A nanobody against an ArsR/SmtB family transcription factor

The target, an ArsR/SmtB family transcription factor from Clostridiaceae: MSDKKVRTLTTMEEIKAISDPYRYRILKCFSDIKNPATVKQIADTLGEVPAKVYYHVKKLEKVGILRLSHTEEINGIIAKYYELVADSFDIKSTKEVEEPIKKLMLSESQKIIAEVFDNAKAEFLNQIDKYSNVTTKGEGDVRAASIYCSDDELLEFNNYINKFIDKHQKAGEDKEIKKYNVFFNLYRTVD

The starting binder, a nanobody: QVQLQESGGGLVQAGGSLRLSCAASGRTSEIKLMGWFRQAPGKEREFVATVLVTLNITVYADFVKGRFTLSRDNAKNMVYLQMNSLKPEDTAVYYCGASRLALLLTPHAGNVYWGQGTQVTVSS

Structure prediction before any mutation:
């Protein structure tokens, strides 16, 4: 394993290339594999069409974020293996590059949030399926509501929920202690 | 459930150097962004340098001009800020920030954690 390499990105072309959410997914895939990889290997990992991935890999190669590592002949076909040029990337934030970087960060945050929602949804639906063999009601609930309160009232509510969760994080040895899963989403609407 | 501890602040003469450290503890495996922010008296908190953890993409504020370097300890969820060529205008309380949502810069970001802050004072 080589020592840590850092690449500083200085042009808008380079920064826009790495800041594109789809190309960011491709780069993360190369990073996770940790060895030179073909476009087909990346596409298979992402569940994407190879031609689409190839287009973006060539864009990343053009700006020097990916490079061709080597080629291999496999059954008469030339396989091209690509790799990241560095272990990390430094960007100097100027006013011109602020918006692409904010958009990348927002996109990455939305993916994380969606995964949290998807996992909570899947787990609850799986539990409901198990409940079909039981006549008991009230073992789970779903509520969606709009509330109207002051910032202080909302803070008080948040503090209560957080304290309750913090106090009840231990699995109990008492047979009366049961595991409940809680999913909670609270946010302010803006016009 | 993430706690941040900052260290390394202090008084230094202009042109000097300081190294700030931030240790994250608790449920740190889901941290997606860490970084440094600063706040001078009477001013809003401004970003200094942040790192997107998954690809180690570090973004530096324009005023840094190569004087500061953010680095990470691979094993410990620690972030450092090496500050060189310090100027009196760098005087501020420096805060470590971390987020599970890759966002520290907006008020509606998810779980955002802040340290207590450490004072950096640069004398002329």
């Amino acid at each position: 394993m080589s020592d840590k390499k850092v690449r500083t990105l200085t042009t808008m072309e380079e920064i826009k290339a790495i800041s594109d959410p789809y190309r960011y997914r491709i780069l993360k895939c190369f990073s996770d594999i940790k060895n030179p990889a073909t476009v087909k290997q990346i596409a298979d990992t992402l569940g994407e069409v190879p031609a689409k991935v190839y287009y973006h890999v060539k864009k990343l190669e053009k700006v020097g974020i990916l490079r061709l590592s080597h080629t291999e002949e496999i059954n008469g076909i030339i396989a091209k293996y690509y790799e990241l040029v560095a272990d990390s990337f430094d960007i100097k934030s100027t006013k011109e590059v602020e918006e692409p970087i904010k958009k990348l960060m927002l996109s990455e945050s939305q993916k994380i949030i969606a995964e949290v929602f998807d996992n909570a949804k899947a787990e609850f639906l799986n539990q409901i399926d198990k409940y079909s063999n039981v006549t008991t009601k009230g073992e789970g609930d779903v509520r969606a509501a709009s509330i109207y309160c002051s910032d202080d009232e909302l803070l008080e509510f948040n503090n209560y929920i957080n304290k309750f969760i913090d106090k009840h994080q231990k699995a109990g040895e008492d047979k009366e202690i049961k595991k409940y899963n809680v999913f909670f989403n609270l946010y302010r609407t803006v016009d | 459930q993430v706690q941040l501890q900052e260290s390394g602040g202090g008084l230094v003469q202009a042109g000097g150097s300081l190294r700030l450290s931030c240790a994250a503890s608790g449920r740190t495996s889901e941290i997606k962004l860490m970084g440094w922010f600063r706040q001078a008296p009477g001013k809003e908190r401004e970003f200094v340098a942040t790192v997107l953890v998954t690809l180690n993409i570090t973004v530096y504020a324009d005023f840094v001009k190569g004087r500061f370097t953010l680095s990470r300890d691979n094993a410990k969820n620690m972030v450092y800020l090496q500050m060189n060529s310090l100027k009196p205008e760098d005087t501020a309380v420096y805060y470590c920030g971390a987020s599970r949502l890759a966002l520290l810069l907006t008020p509606h970001a998810g779980n955002v954690y802040w340290g207590q802050g450490t004072q950096v004072t640069v004398s002329s």

Residues are numbered sequentially along each chain, not by an antibody scheme. All structures and binding changes here were computed, and none was checked by experiment.

The binder's CDR2 and adjoining framework ran alongside a target strand, pairing backbones with Phe89, Ile91 and the loop residue Ser93. CDR2 also met the target's helical residues Ile18, Tyr24, Leu27 and Lys28, while CDR1 and CDR3 lay against a helical stretch from Met105 to Ile113. Each mutant was made from the baseline, the best binder up to that point.

Mutant 1. With valine in place of Ile57, aspartate in place of Thr58 and proline in place of Leu103, the predicted complex was far looser than the starting one. No reliable binding arrangement emerged. Ile57 had rested on the target's Ile18, Tyr24 and Ile91, Thr58 had paired with its strand, and Leu103 had covered its Met105, Leu106 and Ser109. Any of the three substitutions could have been responsible.

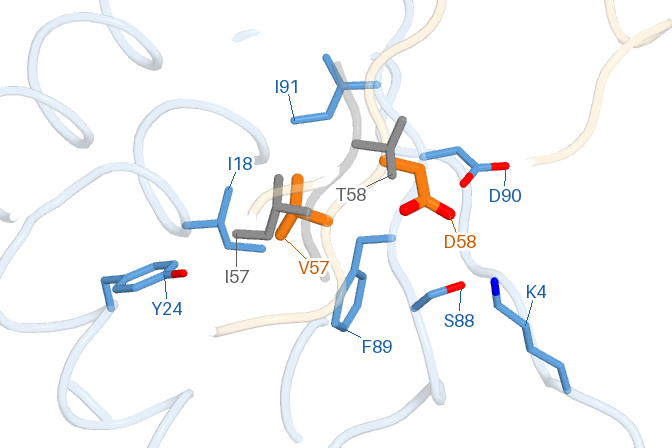
Binder Ile57 to valine and Thr58 to aspartate near target Tyr24, Phe89 and Ile91, with old side chains gray, new ones orange and target residues blue. The close-ups each come from a single predicted structure, whose polar contacts are dashed; the description keeps to bonds found in a majority of the models.

Mutant 2. Valine in place of Leu52 and glutamine in place of Asn56 shifted predicted binding sharply for the worse, leaving the binder's position uncertain. Leu52 had touched the target's Met105, and Asn56 its Ser88 and the backbone of Phe89. Both substitutions kept the chemistry but changed the reach, suggesting that length mattered at one position at least.

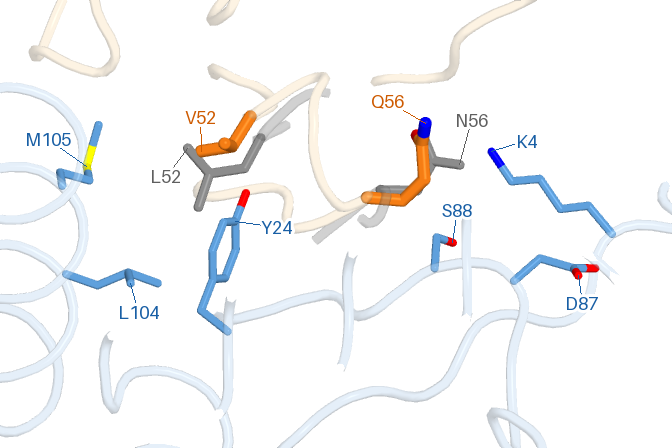
Binder Leu52 to valine and Asn56 to glutamine, with target Asp87, Ser88 and Met105.

Mutant 3. The variant with tyrosine in place of Thr54, glutamate in place of Leu101 and isoleucine in place of Ala102 was dropped, with far worse predicted binding and no dependable placement. Thr54 had hydrogen-bonded to the target's Tyr24, Ala102 had touched its Glu108, and Leu101 had lain on its Ile112 and Ile113. A charge beside those isoleucines was one plausible cost, added bulk another.

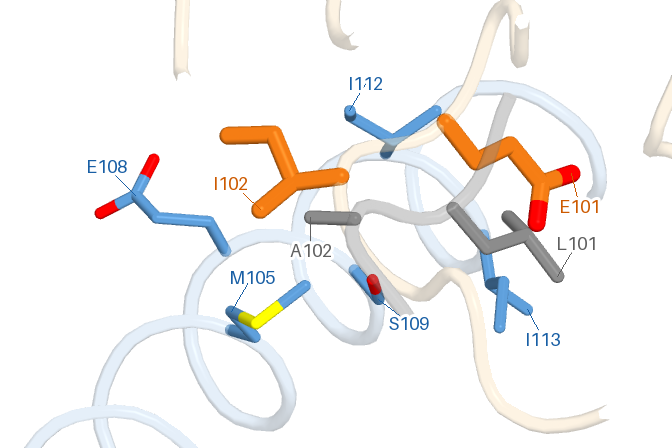
Binder Leu101 to glutamate and Ala102 to isoleucine, with target Glu108, Ile112 and Ile113.

Mutant 4. The model indicated that leucine in place of Ala102 left the interface about as strong as before. Leucine kept the contact with the target's Glu108, reached its Met105 and made a backbone hydrogen bond to its Ser109. However, binder Leu103 lost Met105, so the gain may have been merely a trade. The baseline stayed.

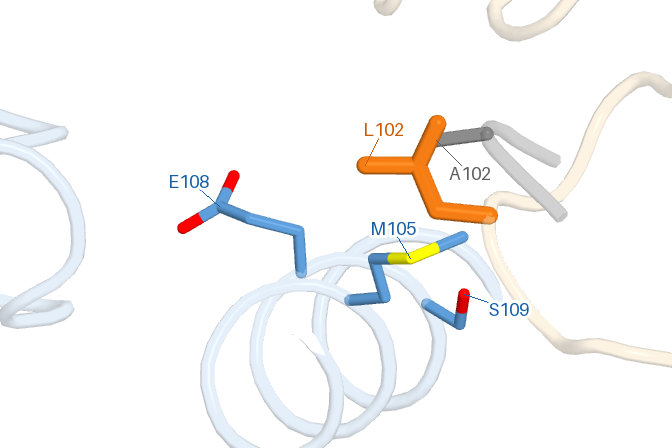
Binder Ala102 to leucine, with target Met105, Glu108 and Ser109.

Mutant 5. Given tryptophan in place of Ile57 and asparagine in place of Leu101, the binder was expected to bind far less strongly. It could not be placed with confidence. Tryptophan may have crowded the target's Ile18, Tyr24 and Ile91, and polar asparagine would be a poor cover for its Ile112 and Ile113.

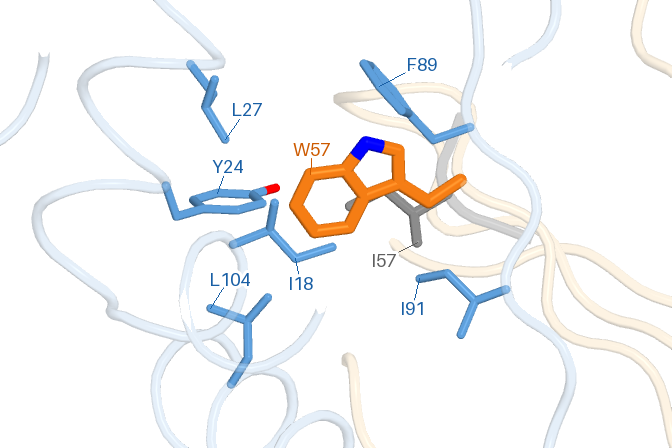
Binder Ile57 to tryptophan, with target Ile18, Tyr24 and Ile91.

Mutant 6. The variant with proline in place of Ile57 was likely to bind far less avidly, and no convincing complex formed in the model. This time the loss traced to a single position. Proline lacks isoleucine's reach toward the target's Ile18, Tyr24 and Ile91, and its ring may also have distorted the neighboring backbone pairing.

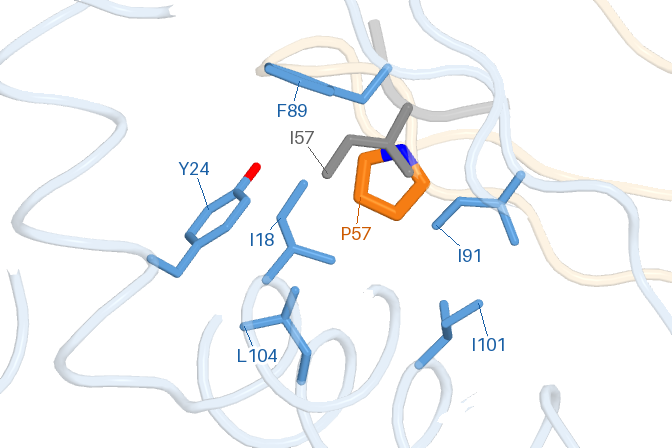
Binder Ile57 to proline, with target Ile18, Tyr24, Phe89 and Ile91.

Mutant 7. The complex bearing lysine in place of Leu101 and isoleucine in place of Leu103 was predicted to be far looser, its geometry unresolved. Lysine brought charge to a position that had faced the target's Ile112 and Ile113. Isoleucine branches closer to the backbone than leucine and may have fitted its Met105 and Leu106 differently.

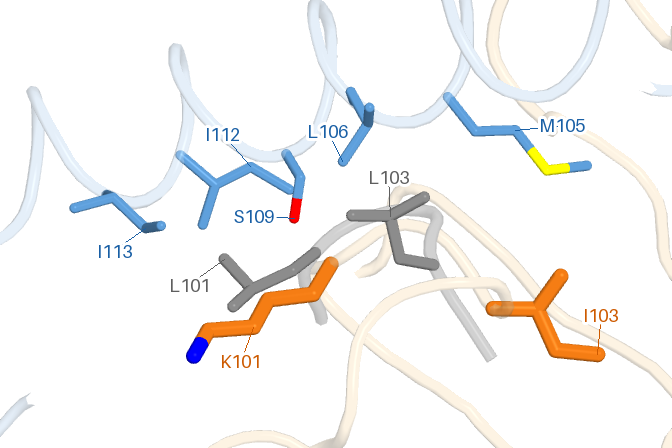
Binder Leu101 to lysine and Leu103 to isoleucine, with target Met105, Leu106, Ile112 and Ile113.

Mutant 8. Glutamine in place of Asn56 and leucine in place of Thr58 moved computed binding steeply downward, with no trustworthy docking. Both original residues had paired with the target's strand. Glutamine at 56 had now appeared in two heavy losses, which made it suspect, though it was never tested alone.

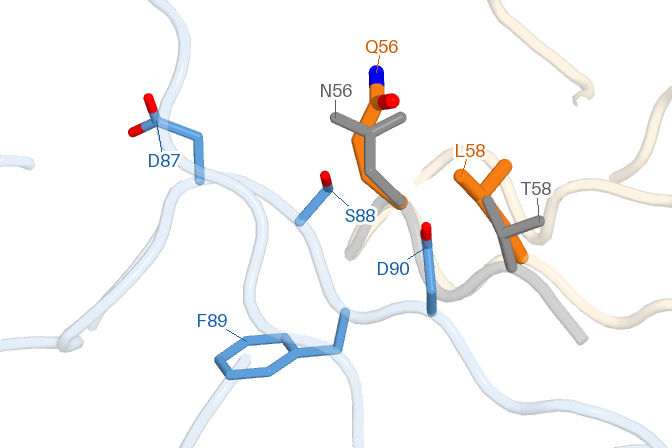
Binder Asn56 to glutamine and Thr58 to leucine, with target Ser88, Phe89 and Asp90.

Mutant 9. The variant with arginine in place of Leu101 and glutamine in place of Leu103 was set aside, predicted to bind far worse and lacking a settled orientation. Both leucines had covered the target's helix between Met105 and Ile113. Polar replacements probably gave up that hydrophobic burial.

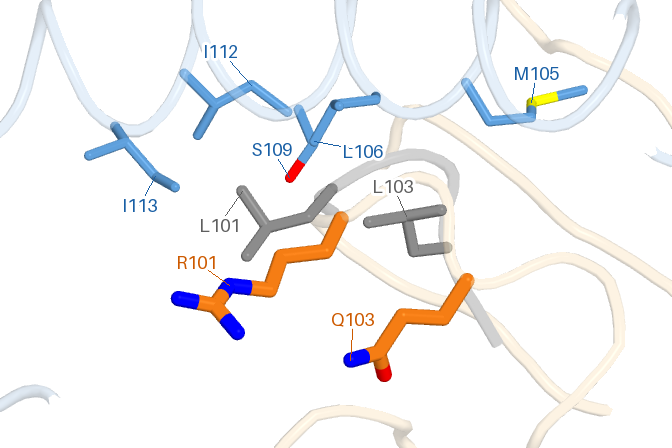
Binder Leu101 to arginine and Leu103 to glutamine, with target Met105, Leu106, Ile112 and Ile113.

Mutant 10. According to the model, valine in place of Met34 strengthened the interface, and this became the baseline. Neither side chain at this CDR1 position made lasting contact with the target, although binder Val59 newly touched the target's Ile101. The effect was presumably indirect, and the contacts did little to explain it.

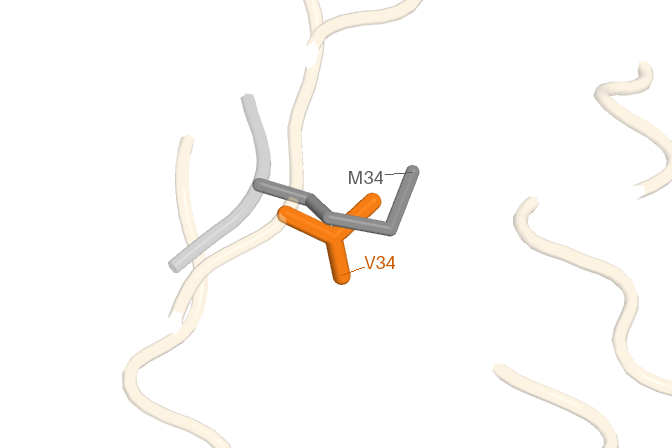
Binder Met34 to valine, with no target residue close enough to draw.

Mutant 11. With leucine in place of Ala102, the new baseline was expected to bind about as strongly as before. Leucine added the target's Met105, but alanine already had the Glu108 contact and Ser109 hydrogen bond. Elsewhere, binder Phe47 gained the target's Ser93, while Thr54 lost its bond to Tyr24 and Val59 left Ile101. Alanine stayed.

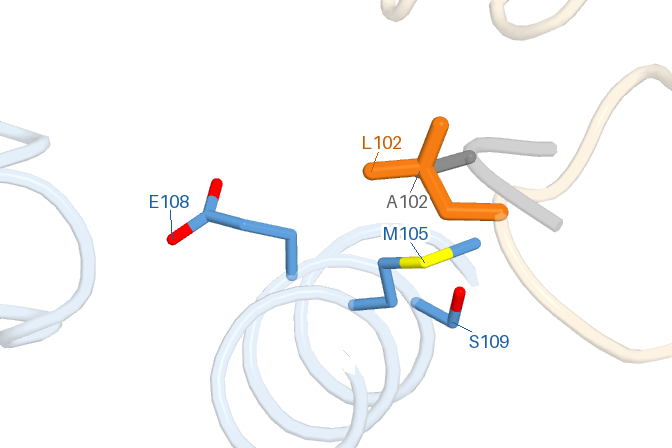
Binder Ala102 to leucine, with target Met105, Glu108 and Ser109.

Mutant 12. The variant with aspartate in place of Leu33 and threonine in place of Val59 was likely to bind far less avidly. Leu33 had leaned on the target's Met105, whereas aspartate held no contact. Val59 had rested on the target's Ser93 and Ile101, which threonine only grazed. Two hydrophobic contacts faded together, and either could have mattered.

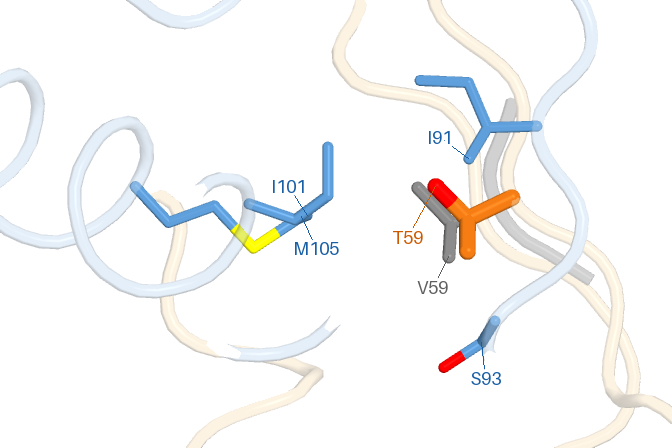
Binder Val59 to threonine, with target Ile91, Ser93 and Ile101.

Mutant 13. The complex with aspartate in place of Thr54 and serine in place of Val112 was predicted to be tighter, and both were carried forward. Aspartate gave up threonine's hydrogen bond to the target's Tyr24 but formed a salt bridge with its Lys28, despite sitting near its like-charged Glu108. Binder position 112 made no persistent target contact either way. The salt bridge was the likelier explanation, though the substitutions were not separated.

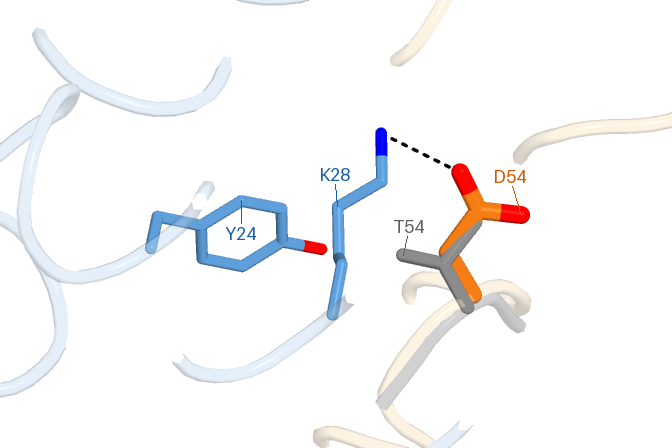
Binder Thr54 to aspartate, with target Tyr24 and Lys28.

Mutant 14. Tryptophan in place of Thr58 shifted predicted binding unfavorably, and threonine stayed. The backbone bonds to the target's Phe89 and Ile91 survived, and the ring added contact with its Asp90. But binder Ile57 lost the target's Phe89, Val59 lost Ser93, and Asp62 lost a salt bridge to Lys92. The large ring may have nudged its neighbors out of position.

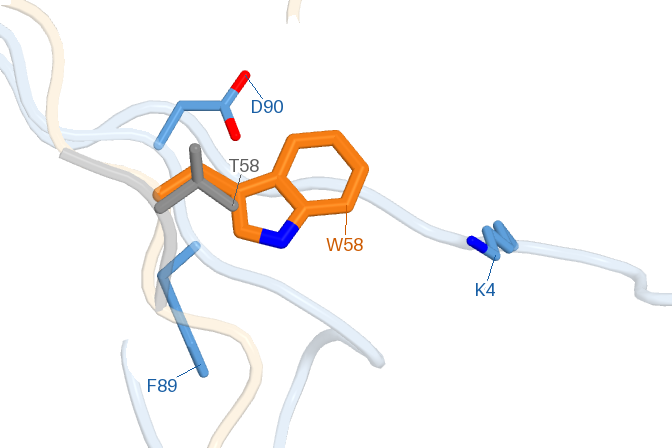
Binder Thr58 to tryptophan, with target Lys4, Phe89 and Asp90.

Mutant 15. The variant with valine in place of Leu55, isoleucine in place of Thr58 and glycine in place of Thr106 was predicted to bind better and became the baseline. Valine kept the target's Tyr24, Leu27 and Lys28, isoleucine kept the strand pairing, and binder position 106 still had no regular contact. Hydrogen bonds appeared from binder Asp54, Asn56 and Leu103 to the target's Ser31, Asp87 and Ser109, respectively. Smaller valine may have let CDR2 settle closer, and isoleucine suits strands, but neither was tested alone.

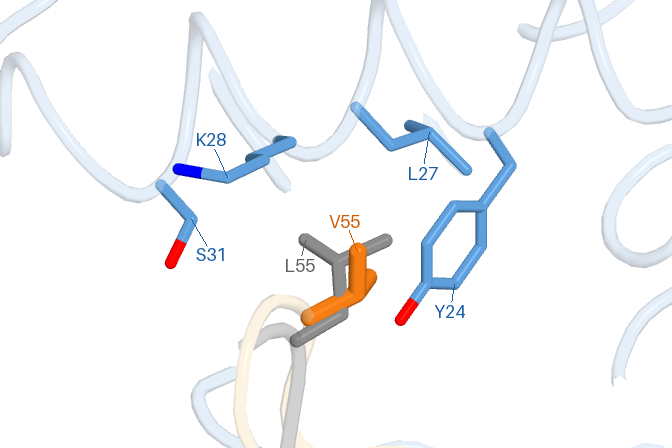
Binder Leu55 to valine, with target Tyr24, Leu27, Lys28 and Ser31.

Mutant 16. In the model, serine in place of Glu30, methionine in place of Leu52 and leucine in place of Ala102 left interface strength about the same, so none was kept. Binder position 30 had no stable contact before or after. Methionine only brushed the target's Met105, where Leu52 had packed, and Leu102 repeated alanine's contacts. Gains and losses elsewhere apparently balanced.

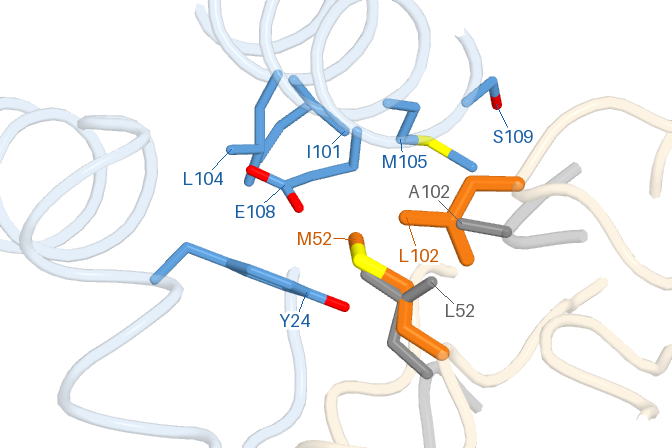
Binder Leu52 to methionine and Ala102 to leucine, with target Tyr24, Met105, Glu108 and Ser109.

The best design was mutant 15, carrying Val34, Asp54, Val55, Ile58, Gly106 and Ser112. It had a confidently modelled interface and was predicted to bind far better than the starting nanobody.

Its sequence: QVQLQESGGGLVQAGGSLRLSCAASGRTSEIKLVGWFRQAPGKEREFVATVLVDVNIIVYADFVKGRFTLSRDNAKNMVYLQMNSLKPEDTAVYYCGASRLALLLGPHAGNSYWGQGTQVTVSS

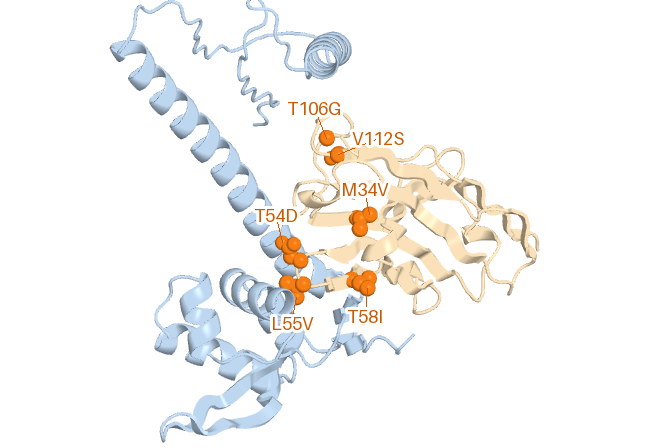
The final complex, with the target pale blue, the binder pale orange and side chains that differ from the start as orange spheres.

For this target, the predictions favor a binder whose residues 56, 58 and 60 pair with the backbone from target Phe89 to Ser93. They favor keeping asparagine at 56 and a beta-branched residue at 58, and avoiding tryptophan there. Beside the strand, they favor isoleucine at 57 against the target's Ile18, Tyr24 and Ile91, with proline clearly disfavored. Valine at 55, aspartate at 54 facing the target's Lys28 and aspartate at 62 facing its Lys92 suit the surrounding surface.

On the target's helix from Met105 to Ile113, the predictions favor leucines at binder 101 and 103, while alanine is enough at 102. Polar or charged residues at 33, 59, 101 and 103 appeared only in much weaker predicted binders, though always alongside other substitutions. Away from the contact surface, valine at binder 34 is favored too.